# Side-chain chemistry of a minibinder for glutathione-dependent formaldehyde-activating enzyme

A binder that covers both greasy and polar surface must bury hydrocarbon while compensating the polar groups it strips of water. The site studied here, on an alphaproteobacterial glutathione-dependent formaldehyde-activating enzyme, posed this problem across strands and loops that mixed aliphatic, aromatic and charged residues. All structures and binding effects described here were predicted by computation, and none was measured.

Target sequence: MTETLTKTHRGGCLCGAVRYTVEGPPAIVAQCHCEACQKWSGTGHTISATFAAADLSLQGETAEFRYMSENGNEVTRLFCPRCGSPLLGRNTGLVGYLTIPLGTMDDVPDWRPQVAVFTRNRKHWDGLPAEAARFEAQPAWRPAKDG

Starting minibinder sequence: MKKKKKDSEESEELDREIEEAFKELNELIEYFRALAGGGLSDEEVRSFEKLAVFLKFLYYNMDFSIKDLKSLLKFLKKIIKEVEKKIEEYKKSQ

The two are predicted to dock like this:
Amino acid sequence: MTETLTKTHRGGCLCGAVRYTVEGPPAIVAQCHCEACQKWSGTGHTISATFAAADLSLQGETAEFRYMSENGNEVTRLFCPRCGSPLLGRNTGLVGYLTIPLGTMDDVPDWRPQVAVFTRNRKHWDGLPAEAARFEAQPAWRPAKDG
Amino acid sequence: MKKKKKDSEESEELDREIEEAFKELNELIEYFRALAGGGLSDEEVRSFEKLAVFLKFLYYNMDFSIKDLKSLLKFLKKIIKEVEKKIEEYKKSQ
């Protein structure tokens, strides 16, 4: 019997109007410092777990915000329309997968970021995960420094 | 897929090694799937598949420096070793 088998994880928004469950371990846990993730989280980065969309069940209505990345992928951010909590992300470059900010989960196992991306865009007051593979990567667009 | 800023011999060599590592990883995952036959190890196979898909997404959608490419190659080689270990554990349990 494999003890790494499916385990149910639960979470939701601040007000409780939107709830989800996900099955199994995530494909990866990633920390992202790009500007979109900074604005999405309201701080210097996101830490999100990636799951297959088929492993997720969602109850309640979400609102969406869609935008095009510089690489031509459509990004969809789902959030609670009542309280504004960010809940899910999907990207047409990664069909069939969803990302979930760890902060919306009720109980998170001892998961840690395995990769940190766009670290070149890290805010000076923000930190990097100690044990993650780091990728500086430039966003395709970068505002002028101090601008 | 997109490969931005690939203009040095070192970058081209790293890209070649990375693509070879992805090919090796995919072949190992397919071998594991065939060996396990959809049994209890099926979730392990699916987990590695999901990870490989995500890593390809990073590689083709991010503008990686040579340092970033080295980090990715190192991470891919680690995952390959993990898949190899799981295959051997499965064989011993049969």

The 94-residue binder engaged the site through helix 2, helix 3 and the loop between them. Each design was built from, and compared with, the best one so far, termed the reference. All replacements were made in the binder.

## 1. R46L and K50R

With R46L and K50R in helix 2, the design ranked higher and became the reference. Position 46 had no persistent target contact as either residue. R50 kept the lysine's contact with target A27 and its salt bridge to target D55, and also reached target Y97. The broad guanidinium group may have suited this combination of acid and aromatic ring, although the replacements were not tested separately.

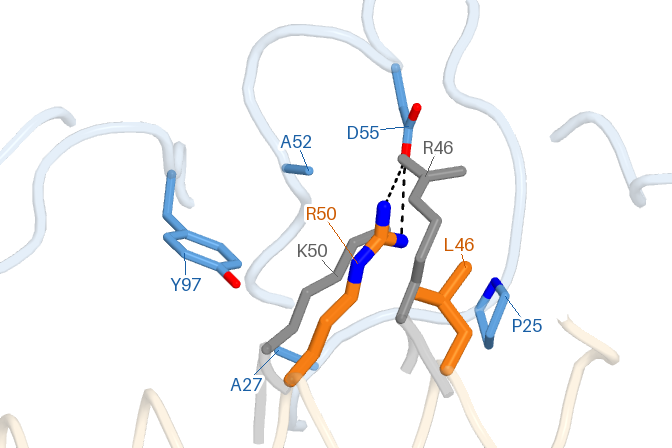
K50R and R46L near target A27, D55 and Y97, with old side chains gray, new ones orange and target residues blue. Only one of the repeated predictions is pictured each time, with dashes for its possible hydrogen bonds; the text goes by what most predictions agree on, which may be fewer bonds.

## 2. N61I, D63T and D68I

Combining N61I, D63T and D68I made the modelled interface deteriorate sharply, and the reference stood. The variant could not be placed reliably on the target. In the reference, binder N61 hydrogen-bonded to target N71 and N73, D63 paired backbones with target Q138, and D68 bonded to the backbone of target E136 and A137. Isoleucine cannot form side-chain hydrogen bonds, so stranded polar partners were a plausible cause.

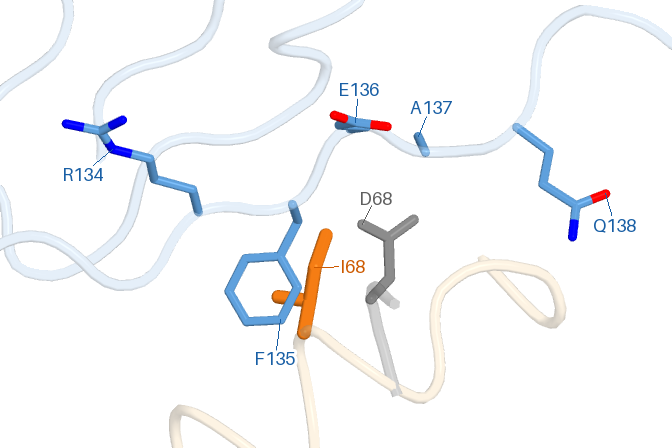
D68I, laid onto the reference pose, beside target F135, E136 and A137.

## 3. R50E and M62A

The design carrying R50E and M62A ranked lower and was discarded. E50 still lay against target A27 and Y97, but put a negative charge where the salt bridge to target D55 had been. In the loop, alanine only grazed a patch where methionine had rested on target V117 and F118. Binder S71 also lost its hydrogen bond to the backbone of target R134. Either the charge reversal or the reduced burial could have been responsible.

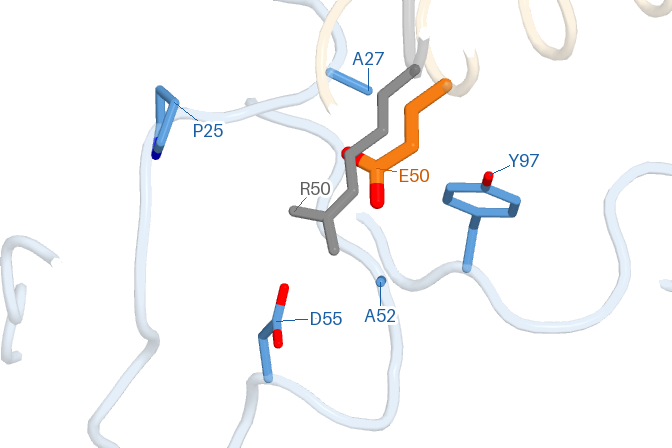
R50E near target A27, D55 and Y97.

## 4. D42E, E43Y and L51R

When D42E, E43Y and L51R entered helix 2, the modelled interface improved, and all were carried forward. Position 42 remained out of contact. Y43, unlike the glutamate, settled against target K7, G24 and P25, while R51 kept the leucine's contact with target I28 and added A27. Binder L46 and S47 now met target P25, and F75 reached target Q114. Proline offers a good nonpolar face for an aromatic ring, and the wider footprint probably helped, though no replacement was isolated.

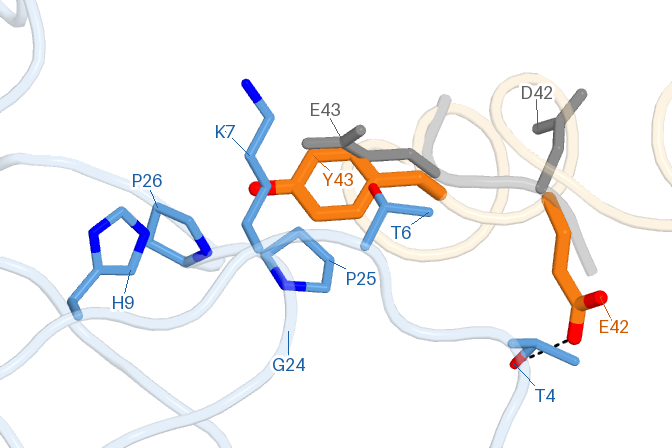
E43Y and D42E near target K7, G24 and P25.

## 5. D63G

D63G alone, in the loop between helices 2 and 3, ranked higher and gave a new reference. The backbone hydrogen bond to target Q138 was present before and after, so the contacts did not explain the gain. Glycine may have eased the turn, or spared a carboxylate the cost of partial desolvation.

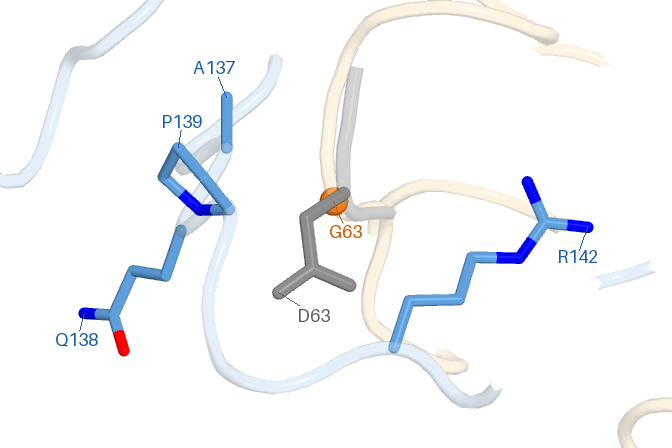
D63G beside target A137, Q138 and P139.

## 6. L40V, F57Y and M62Q

L40V, F57Y and M62Q together left the ranking essentially unchanged and were not retained. V40, in a loop, brushed the target's N-terminus. Y57 preserved the phenylalanine's contacts with target N91, G93 and L94 and added a hydrogen bond to N91. Q62 stayed on target F118 and A137 but lost V117. The new bond may have offset that loss, or neither may have mattered much.

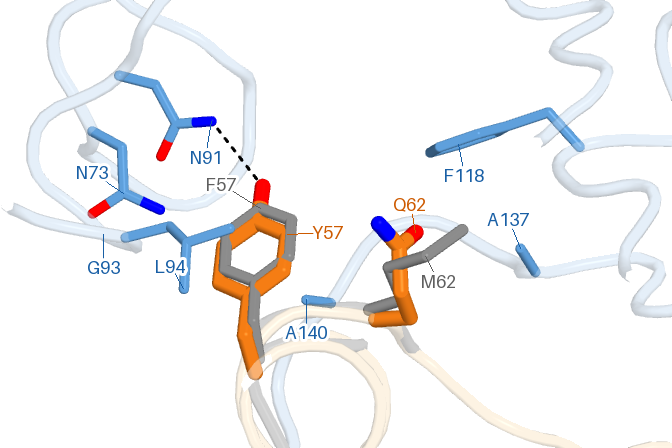
F57Y and M62Q near target N91, G93, L94, F118 and A137.

## 7. S47G, F57Y and M62Q

Joining S47G to F57Y and M62Q produced a design that ranked level with the reference, which was kept. Binder S47 had touched target P25 and hydrogen-bonded to the backbone of P26, whereas glycine merely skimmed this stretch. Y57 contacted only target G93 and L94, Q62 only F118, and binder S71 slipped off target F135. These losses carried no evident penalty, suggesting that the serine's bond was dispensable.

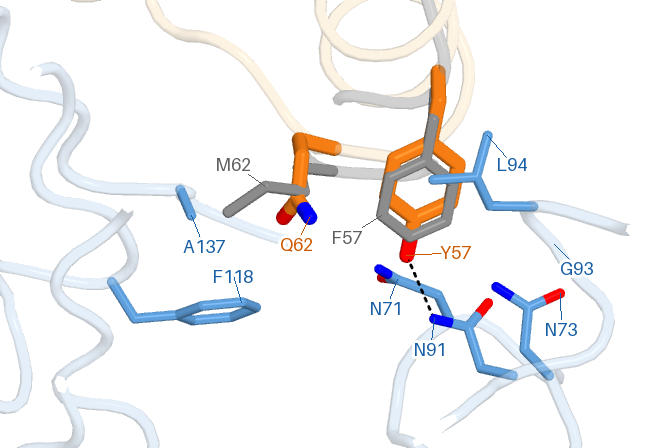
F57Y and M62Q near target G93, L94 and F118.

## 8. F57L and F75Y

The modelled interface deteriorated with F57L and F75Y, and both were dropped. L57 left target N91, G93 and L94 for Y97, which binder R50 and V53 ceased to contact. R50 gained a hydrogen bond to the backbone of target P25, while S47 lost its bond to P26. In helix 3, Y75 retained target V115 and A133 but gave up I28 and Q114. Leucine may have covered too little surface, or the hydroxyl may have fitted poorly among largely nonpolar neighbors.

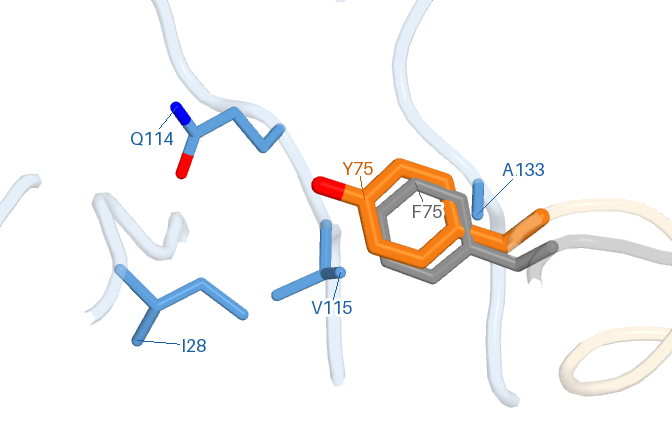
F75Y among target I28, Q114, V115 and A133.

## 9. L40V and R50K

Pairing L40V with R50K lowered the ranking, so the reference remained. V40 made only a glancing contact with target L5. K50 kept the arginine's contacts with target A27, Y97 and D55, though binder S47 lost its bond to target P26. The contacts thus explained little. Because L40V had appeared harmless in design 6, the result hinted, with design 1, at a preference for arginine beyond its charge.

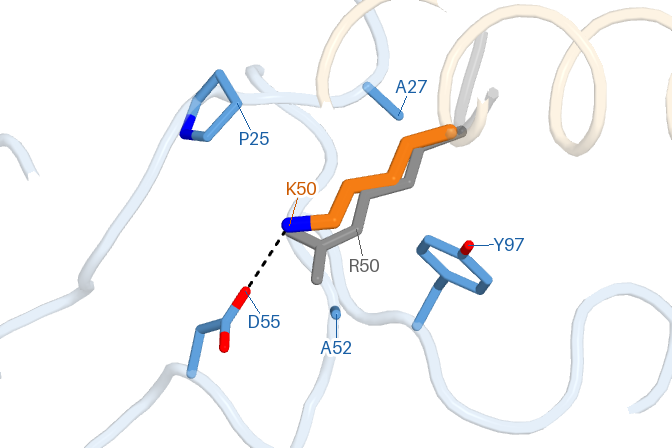
R50K near target A27, D55 and Y97.

## 10. V53L and F57V

A design with V53L and F57V in helix 2 ranked lower and was set aside. L53 scarcely met target Y97, on which valine had rested, and V57 only brushed L94 and Y97 in place of the ring's broad contact. The binder shifted: R50 left Y97 to bond with the backbone of target E23 and P25, R51 left target I28, and S47 lost its bond to P26. The new hydrogen bonds apparently did not repay the lost packing.

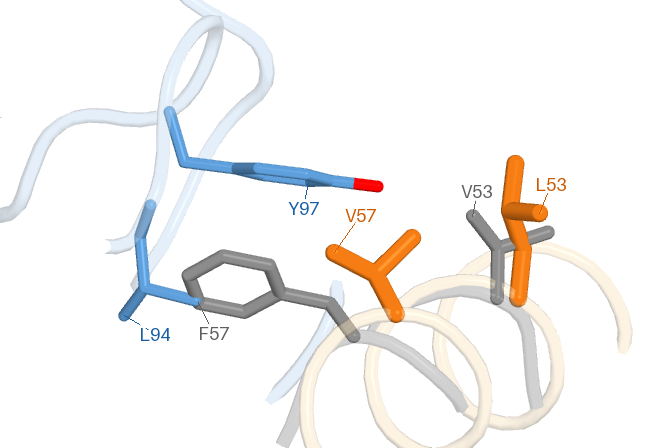
F57V and V53L near target L94 and Y97, with the old binder laid onto the new pose.

## 11. V53E and L55V

Under V53E and L55V the modelled interface deteriorated, and neither was kept. E53 abandoned target Y97, and V55 lost the leucine's faint contact with target I28 and V115. The binder moved, with the same changes at S47, R50 and R51 as in design 10. Both designs replaced V53, suggesting that this compact side chain helped seat helix 2, although each carried another replacement.

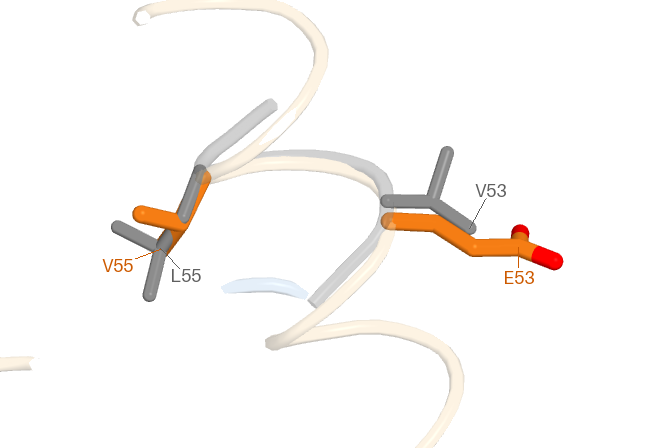
V53E and L55V, with the old binder laid onto the new pose and no target residue near enough to draw.

## 12. E19F and G39N

The ranking held steady with E19F and G39N, and the reference was unchanged. Neither position 19, in helix 1, nor position 39, in a loop, engaged the target persistently before or after. The added ring evidently found no target surface to bury.

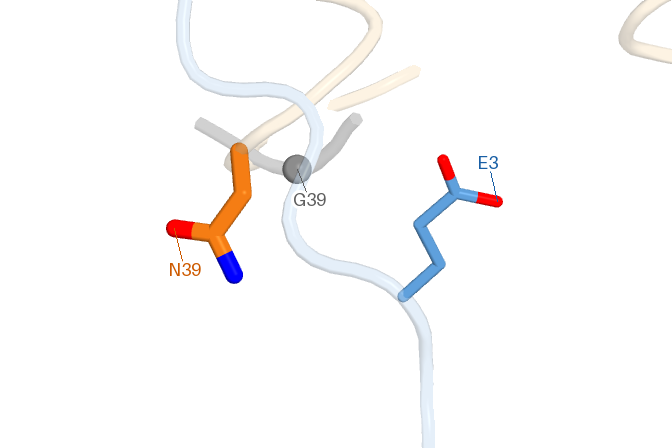
G39N near target E3.

## 13. M62I and L69Q

M62I with L69Q made no appreciable difference to the ranking and was not adopted. I62 kept target F118 and A137 but lost V117, while position 69 in helix 3 stayed clear of the target. Binder L40 gained target T2, whereas Y43 lost K7, and L46 and S47 lost P25. As with glutamine at 62, the V117 contact seemed expendable.

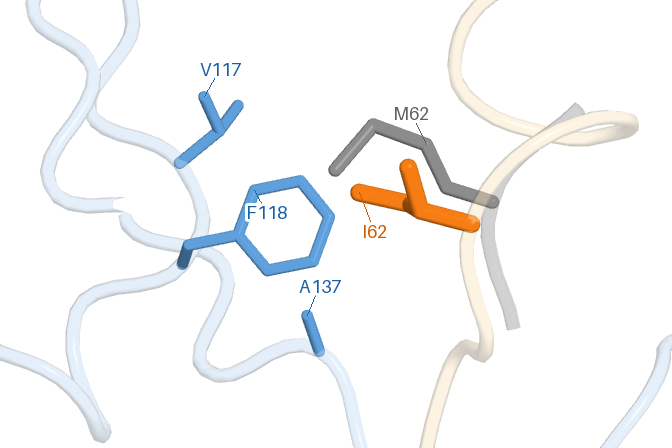
M62I near target V117, F118 and A137.

## 14. Y59Q and D68W

After Y59Q and D68W the design ranked far lower and was rejected. No dependable pose emerged. Y59, in helix 2, had made no lasting target contact, though it may have supported the fold. D68 had lain against target F135 and bonded to the backbone of E136 and A137, despite the nearby negative charge of E136. Tryptophan is much bulkier and cannot accept those bonds. Design 2 had also removed D68, which implicated this residue without isolating it.

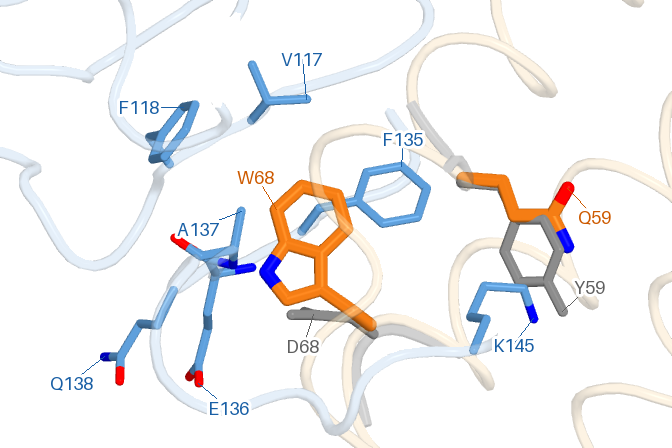
D68W and Y59Q, laid onto the reference pose, near target F118, F135, E136 and A137.

## 15. K2N

With K2N the design ranked about the same, and the reference stayed. This position at the start of helix 1 lacked any stable target contact as lysine or asparagine, consistent with its charge mattering little.

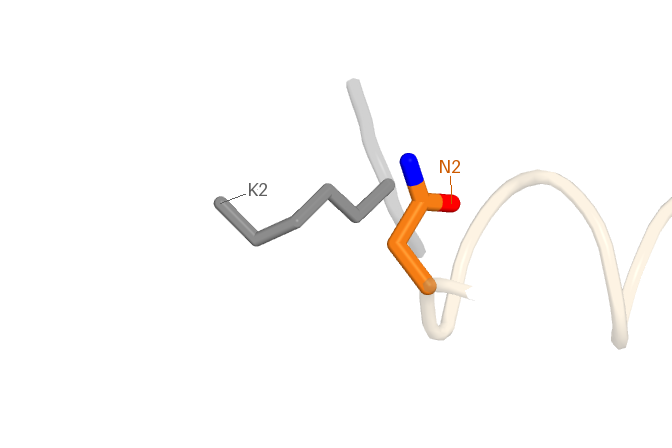
K2N, with no target residue near enough to draw.

## The resulting design and the demands of the site

The best binder was design 5, carrying D42E, E43Y, R46L, K50R, L51R and D63G. It ranked far higher than the starting design, and its interface was predicted with confidence.

Final sequence: MKKKKKDSEESEELDREIEEAFKELNELIEYFRALAGGGLSEYEVLSFERRAVFLKFLYYNMGFSIKDLKSLLKFLKKIIKEVEKKIEEYKKSQ

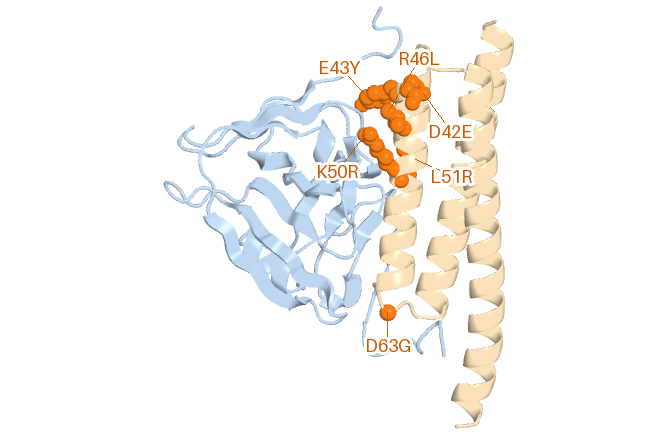
The final complex, with the target pale blue, the binder pale orange and side chains differing from the start as orange spheres.

The predictions favored a nonpolar center: compact V53 on target Y97, phenylalanine or tyrosine at 57 over target G93 and L94, and F75 against target I28 and V115. Binder F54 (on target I28 and L94), L58 (on V117), and F64 and L72 (on F135) completed it but were never varied. Along helix 2, the favored design placed arginine at 50 opposite target D55, tyrosine at 43 on P25, and arginine at 51 over A27 and I28.

The models also favored retaining hydrogen-bonding residues, with binder N61 facing target N71 and N73, and D68 facing the backbone of E136 and A137. Glycine was preferred to aspartate at 63, and position 62 tolerated methionine, glutamine or isoleucine.

The predictions argued against hydrophobic residues at 68, glutamate or lysine at 50, aliphatic residues at 57 and larger ones at 53, and more tentatively against I61, A62 and Y75. All these cautions came from combined replacements, and only D63G was an isolated gain.